# Nanobody design against an HD/PDEase domain protein

The target is an HD/PDEase domain-containing protein from Thermoprotei, possibly a single domain of it. The site is a mostly helical surface, bordered by strands and loops, that mixes nonpolar and charged side chains.

Target sequence: MSVISKELIEKWKQYDPFVGELVNIIEKDEEVKALLEMSNINAVGRLGYNDHGPVHAKIVAGTSLEILGLLLKKNVELTTLKQGTAKNLDEVKFILVMASYLHDIGNSIHREYHEAIGSLLAKDIVDRIIQSMFPNIGPRRYFLRQEILSAIFSTEMETKPLTLEASIVKLADGLDMSEGRARLPYKMGKVDMHSLSALNVKRVQLTCDETVPIVVEVFLGDMAGFFQVERVLLPKLESGKLKGMVRIDIFDSKNNKVFSVAT

Starting nanobody (VHH): QVQLQESGGGLVQAGGSLRLSCAASGSTSNIPFNGWYRQAPGKEREQVAGILKTGRTVYADSVKGRFTISRDNDTVYLQMNSLKPEDTAVYYCAAVRLLDPDTFLVLKYWGQGTQVTVSS

Folding the sequences together gives this model.
Amino acid sequence: MSVISKELIEKWKQYDPFVGELVNIIEKDEEVKALLEMSNINAVGRLGYNDHGPVHAKIVAGTSLEILGLLLKKNVELTTLKQGTAKNLDEVKFILVMASYLHDIGNSIHREYHEAIGSLLAKDIVDRIIQSMFPNIGPRRYFLRQEILSAIFSTEMETKPLTLEASIVKLADGLDMSEGRARLPYKMGKVDMHSLSALNVKRVQLTCDETVPIVVEVFLGDMAGFFQVERVLLPKLESGKLKGMVRIDIFDSKNNKVFSVAT
Amino acid sequence: QVQLQESGGGLVQAGGSLRLSCAASGSTSNIPFNGWYRQAPGKEREQVAGILKTGRTVYADSVKGRFTISRDNDTVYLQMNSLKPEDTAVYYCAAVRLLDPDTFLVLKYWGQGTQVTVSS
């Protein structure tokens, strides 16, 4: 059982030397740092939305790797390994981590179309880091890169992921439901402060059981948070290749299960 | 602003039924969630049932199978069957209006409450 947080990627860095080296390279890359910070300036500072910078990237990367671990425990076949666009699990982890860290960089230009913009912005970054991590990969580097760009592109709500790996990133993105009192957006004007609230998802956990490889447990502070699960999480899951592998269990503020939906 | 008015409370014997209504007026656009909550004397307000704009419903474990939430236009209902003395409380309807879909910032509106008393 794993609680979705920024700590998941830190545990993976300690557990897996390949992930440790990869995350170190990504986080030291000056362009990646600048694009993630600029994404946060635009999304949070100018528009007043949720964090789209370095913390969100860490959460999505760690969550993607946790989902991978659950699928491997249940012997689920990965698309890129089956079709040969990835040669081994290190290349799969590379796809997941790179796509997770880069999926929001299009916000460095604008939130509108940021998934498509980000997939194009990522090309040179991915090429550079592939050369560092896989100097002997040869022409296969272009296939590996395209899997990453496709995963970034597919994080757009309406876009159907083409691979299980892209579906993992899309689900992990949807699972970052961190409650926080965001700064009030400039466009809101006058608001009755006594009525103002953020929807209260207390925590999200990943586990498995005998029936499905992935159980998502959502703990609500208020049943109104169920709207967030229905509006965001379900469509992201149903659009991808994880359909049929995930159950979502929803718990109320007293930790009683109040709803369950299988895909 | 959204104004909510509950009705249908009262005194009922254990095993009986009541139907609560919550009529909404004012600016009712962008209400993705309606709910029923209750508060017994000396206890914290607790969540009873909710309904999404899509029609999906959710229930507290203590009322599952006995209570049904439903929605008809701007009116939300709570059908309460097989009532028990522990269901005695003031029942409040709530509406959640979405201000910002990207941050899930909302306004929560409450009705004045209606008393439900279940005698043994």

Numbering runs sequentially along each chain, with no antibody scheme. Every structure and outcome here is computed, and none comes from an assay. Each step edits the baseline, the best design so far, and is compared with it. Edited residues always belong to the binder.

Step 1. F104P replaces a CDR3 phenylalanine that lies against target L199, F227, Q228 and V232. The variant is a poorer predicted binder, so the starting design remains the baseline. P104 touches target A182 and forms a backbone hydrogen bond with L199, but no longer reaches F227, Q228 or V232. The new bond probably cannot make up for uncovering this largely nonpolar patch, and proline may also reshape the loop.

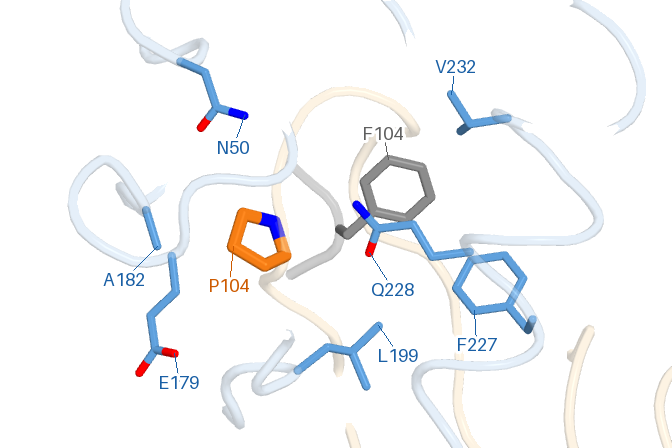
F104P, with the old side chain in gray, the new one in orange, and target residues including A182, L199, F227 and V232 in blue. Each close-up shows one of several predicted models, with close polar atoms joined by dashes; the text counts only contacts that most of the models share.

Step 2. F33E puts an acid in CDR1 where phenylalanine touches target M223 and A224, and F104W enlarges the ring facing target L199, F227, Q228 and V232. Together they are predicted to diminish binding greatly, and both are dropped. The variant has no reliable modelled pose. A charge against nonpolar surface or crowding by tryptophan could each be responsible.

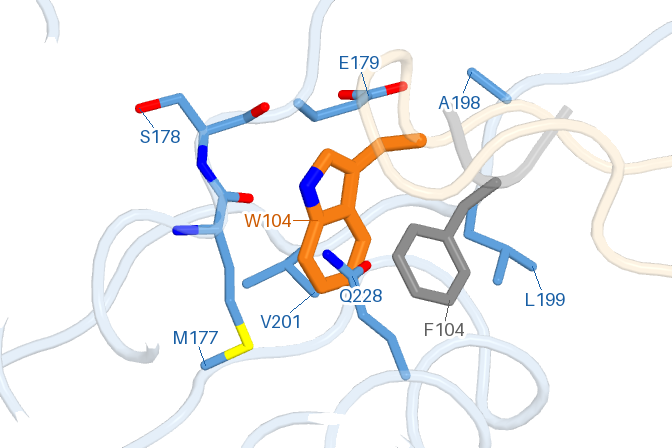
F104W laid onto the baseline's pose, near target E179, A198, L199 and Q228.

Step 3. F104M puts a flexible nonpolar chain in place of the same ring on target L199, F227, Q228 and V232. Predicted binding is about the same, and the baseline keeps F104. Methionine holds on to target F227 and Q228 while giving up L199 and V232, which suggests that the position does not need an aromatic ring.

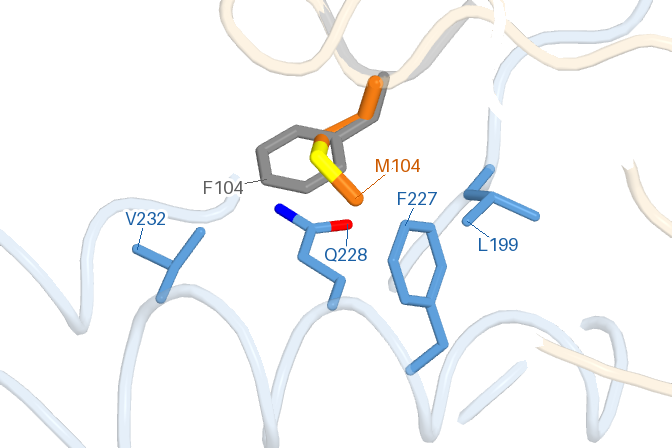
F104M beside target L199, F227, Q228 and V232.

Step 4. L52S and V58L both alter CDR2, where L52 rests on target F226, F227 and E230, and V58 on target M223, F226 and V258. The result is a better predicted binder and becomes the baseline. S52 leaves target F227, stays against F226 and hydrogen-bonds to E230. L58 keeps valine's partners, and binder F33 now also reaches target F226. A hydroxyl plausibly suits the neighbouring acid, and the longer leucine may fill its nonpolar spot more fully, but neither edit can be credited alone.

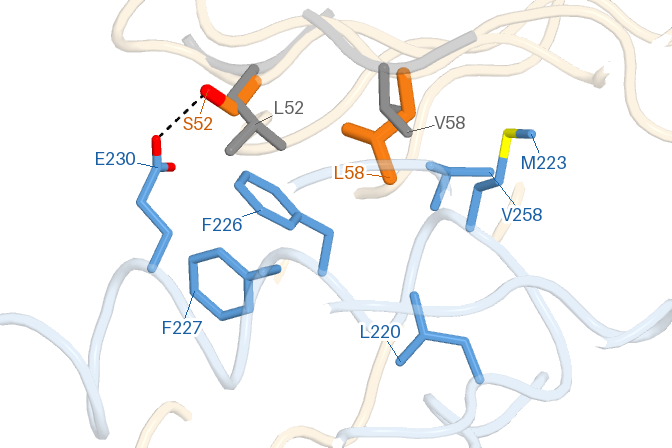
L52S and V58L with target M223, F226, F227, E230 and V258.

Step 5. F33L removes the ring that touches target M223, A224 and F226, while L105V shortens a CDR3 side chain lying on target P185 and L196. This pair is predicted to diminish binding and is not kept. L33 retains target M223 and A224 but misses F226, and V105 only grazes target R183. Among other shifts, binder F104 leaves target F227 and binder D102 loses its hydrogen bond to target Y49. Thinner nonpolar packing is a likely cause, arising from either edit or both.

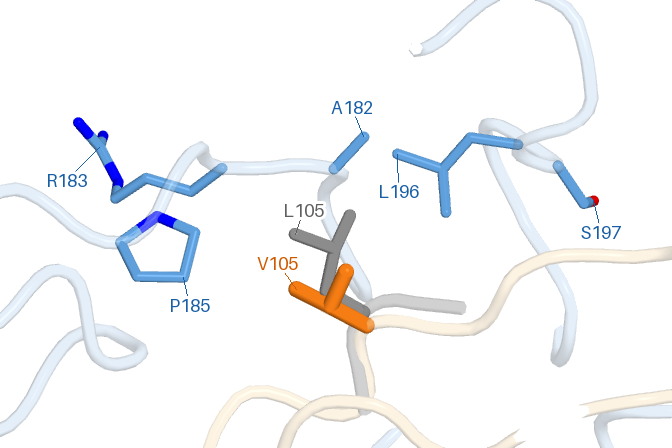
L105V near target R183, P185 and L196.

Step 6. F33K places a positive charge where the ring meets target M223, A224 and F226. With it, F104L trims the side chain on target L199, F227, Q228 and V232. The variant is a far poorer predicted binder, leaving the baseline unchanged. Its placement is too uncertain for contacts to be read. As in step 2, a charge at binder position 33 may be costly to bury, although position 104 also changes in both cases.

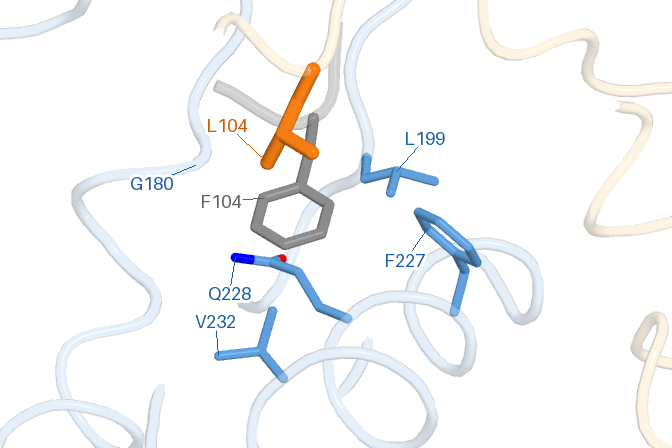
F104L laid onto the baseline's pose, with target L199, F227, Q228 and V232.

Step 7. L58N swaps in a polar amide for the leucine on target M223, F226 and V258, and L105I moves the branch point of the side chain on target P185 and L196. The edits are predicted to diminish binding sharply, and neither is carried forward. No dependable pose emerges. Asparagine seems a poor match for such greasy neighbours, but an effect of isoleucine on the CDR3 loop cannot be excluded.

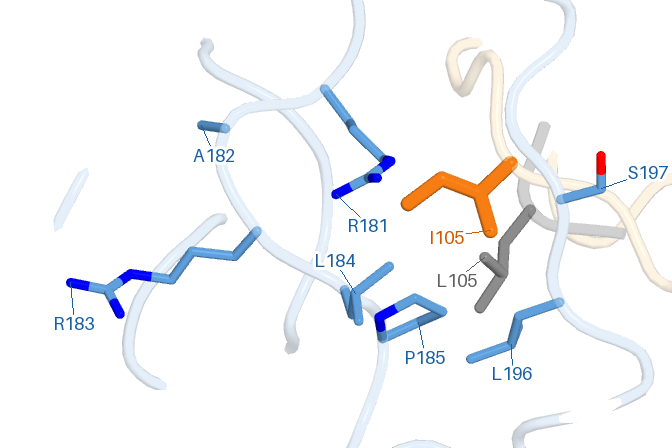
L105I among target A182, R183, P185 and L196.

Step 8. T54K replaces a CDR2 threonine that touches and hydrogen-bonds to target E230. V106A shrinks a CDR3 valine that contacts target S197 and L199 and shares a backbone hydrogen bond with S197. The combination is predicted to boost binding, and both edits join the baseline. K54 lies against target E230 and A106 against L199, without the earlier hydrogen bonds, while binder Q47 gains one to target S253. Lysine may complement the acid's charge, though no salt bridge is modelled, and alanine may let the loop settle. The contacts do not show which matters.

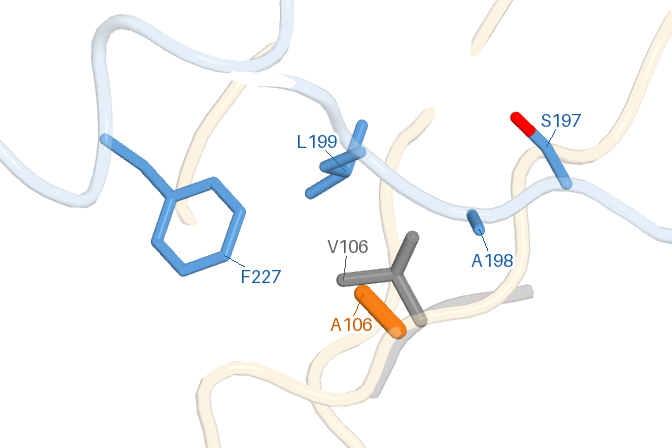
V106A with target S197, A198, L199 and F227.

Step 9. L98W puts a large aromatic ring in place of a CDR3 leucine that touches target F227. This makes a poorer predicted binder, so L98 stays. Tryptophan still meets target F227 but finds no new partner, and the hydrogen bond from binder Q47 to target S253 disappears. The extra bulk may disturb the fit, although the contacts give no clear explanation.

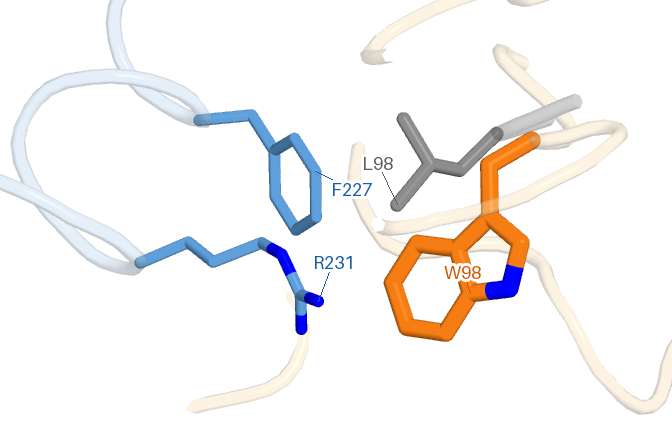
L98W next to target F227 and R231.

Step 10. T57G removes a CDR2 side chain at a position that only brushes target V258 and F259. Predicted binding hardly moves, and the edit is not adopted. Glycine is just as marginal, so this side chain probably contributes little. Binder R56 stops packing against target E230, and binder Q47 again loses its bond to target S253. Losing that bond is therefore unlikely to explain step 9 by itself.

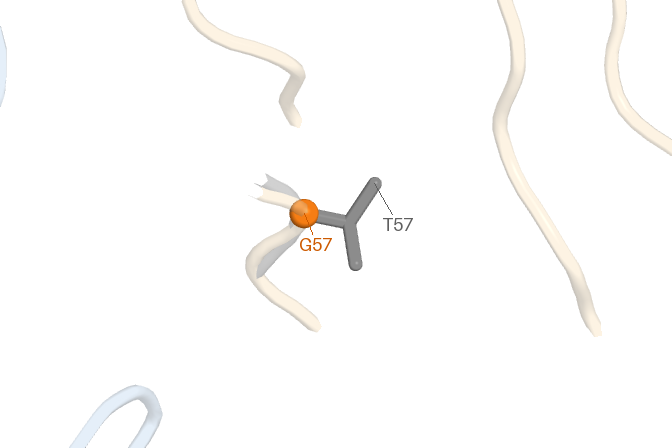
T57G, with no target residue close enough to be drawn.

Step 11. F104L, this time alone, replaces a ring that in the current baseline touches target F227, Q228 and V232. The variant is a better predicted binder and takes over as the baseline. L104 keeps the nonpolar target residues F227 and V232 and lets go of the polar Q228. A compact, branched side chain may fit here more comfortably than a ring or a flexible methionine. The result also points to F33K as the likely problem in step 6, though the baseline has changed since then.

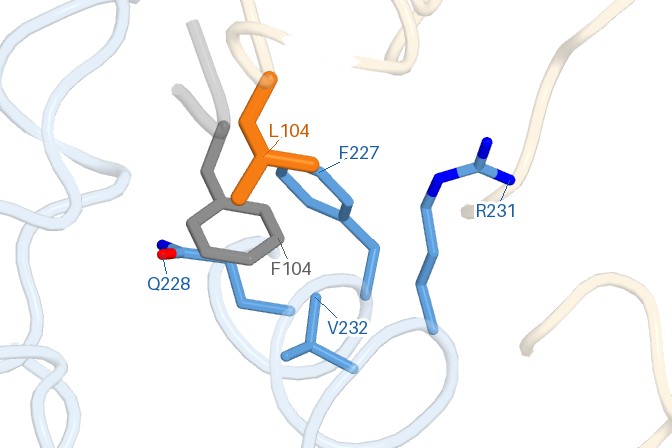
F104L against target F227, Q228, R231 and V232.

Step 12. L105A cuts back a leucine whose partner is now target A182. The edit leaves predicted binding essentially unchanged, and the baseline retains L105. Alanine touches target P185 instead. The partners of this position shift between models, which suggests a loose contact where a large side chain is dispensable.

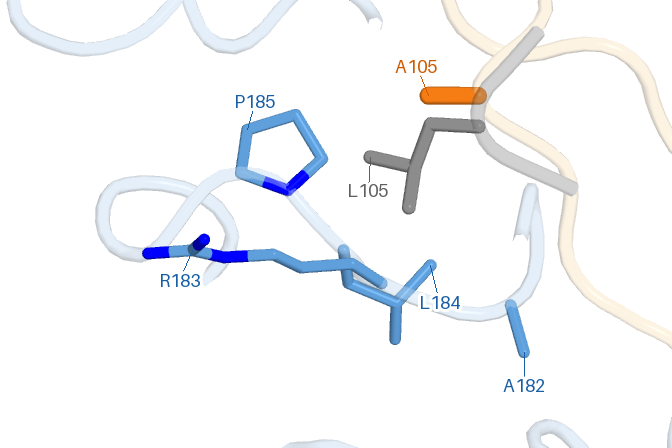
L105A beside target A182, R183, L184 and P185.

Step 13. L104S puts a small polar residue where leucine covers target F227 and V232. K108F replaces a CDR3 lysine that forms a salt bridge with target D222 and touches S195, to which its backbone hydrogen-bonds. The pair yields a poorer predicted binder and is set aside. Like proline in step 1, S104 leaves the nonpolar patch for target A182 and a backbone bond with L199. F108 keeps a backbone bond to target S195 and spreads over S197, L199, D222 and A224, but cannot form the salt bridge. The uncovered patch, the lost charge pair or both may outweigh the added contacts.

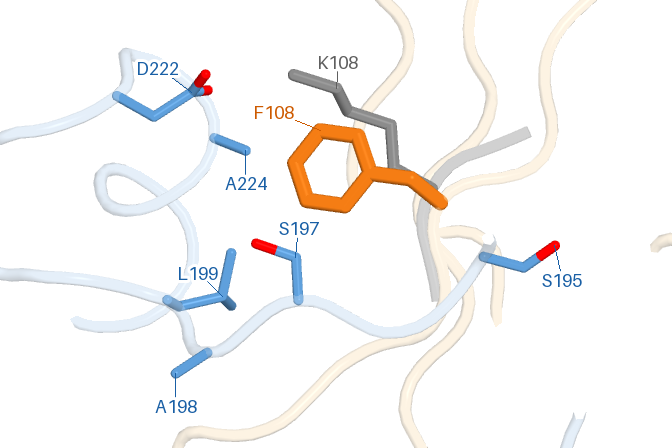
K108F with target S195, S197, L199, D222 and A224.

Step 14. K108R substitutes another positive residue for the lysine that engages target D222 and S195. Predicted binding holds about level, so K108 remains. Arginine preserves the salt bridge with target D222 and trades the S195 contacts for one with L199. Either base seems able to serve beside this acid.

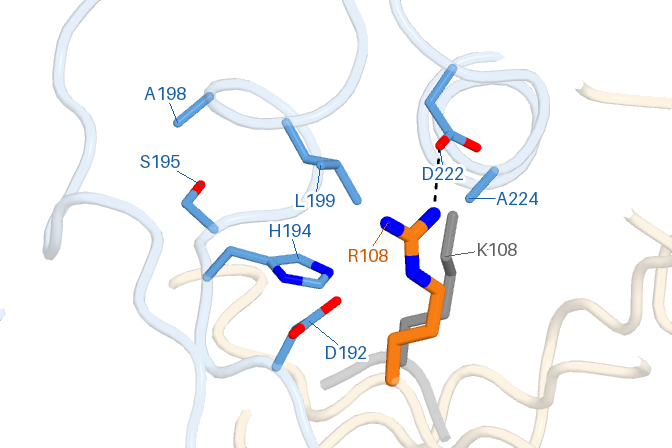
K108R near target S195, L199 and D222.

The best design overall is the baseline from step 11, which carries L52S, T54K, V58L, F104L and V106A. It is a far better predicted binder than the starting nanobody, and its interface is modelled with confidence.

Final sequence: QVQLQESGGGLVQAGGSLRLSCAASGSTSNIPFNGWYRQAPGKEREQVAGISKKGRTLYADSVKGRFTISRDNDTVYLQMNSLKPEDTAVYYCAAVRLLDPDTLLALKYWGQGTQVTVSS

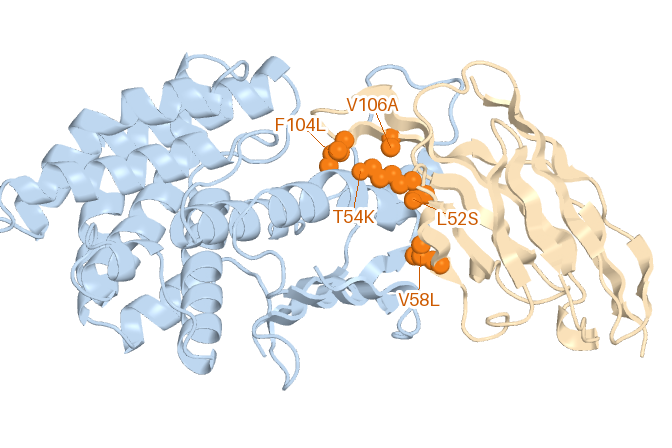
The whole final complex, with the target in pale blue, the binder in pale orange and the side chains that differ from the start as orange spheres.

Against this target, the predictions favor well-fitted nonpolar side chains over the helical patch of M223, A224, F226, F227 and V232. Binder F33 and L58 cover the end around target M223 and F226, while binder P32, V96, L98, L104 and A106 gather around target F227. Leucine at 104 has the most direct support, as the only improvement made by a single edit.

Around that patch, the predictions favor polar or positive partners for the target's acids. Binder S52, K54 and R56 meet target E230, and lysine or arginine at binder 108 pairs with target D222. The framework contributes untested contacts as well, with Y37 and Q47 hydrogen-bonding around target D222, and E46 pairing with target K254. Binder positions 57 and 105 tolerate glycine and alanine respectively.

The predictions argue against proline at binder 104 and tryptophan at 98. On the less certain evidence of paired edits, they also favor avoiding a charge at 33, a polar residue at 58 or 104, and loss of the positive charge at 108.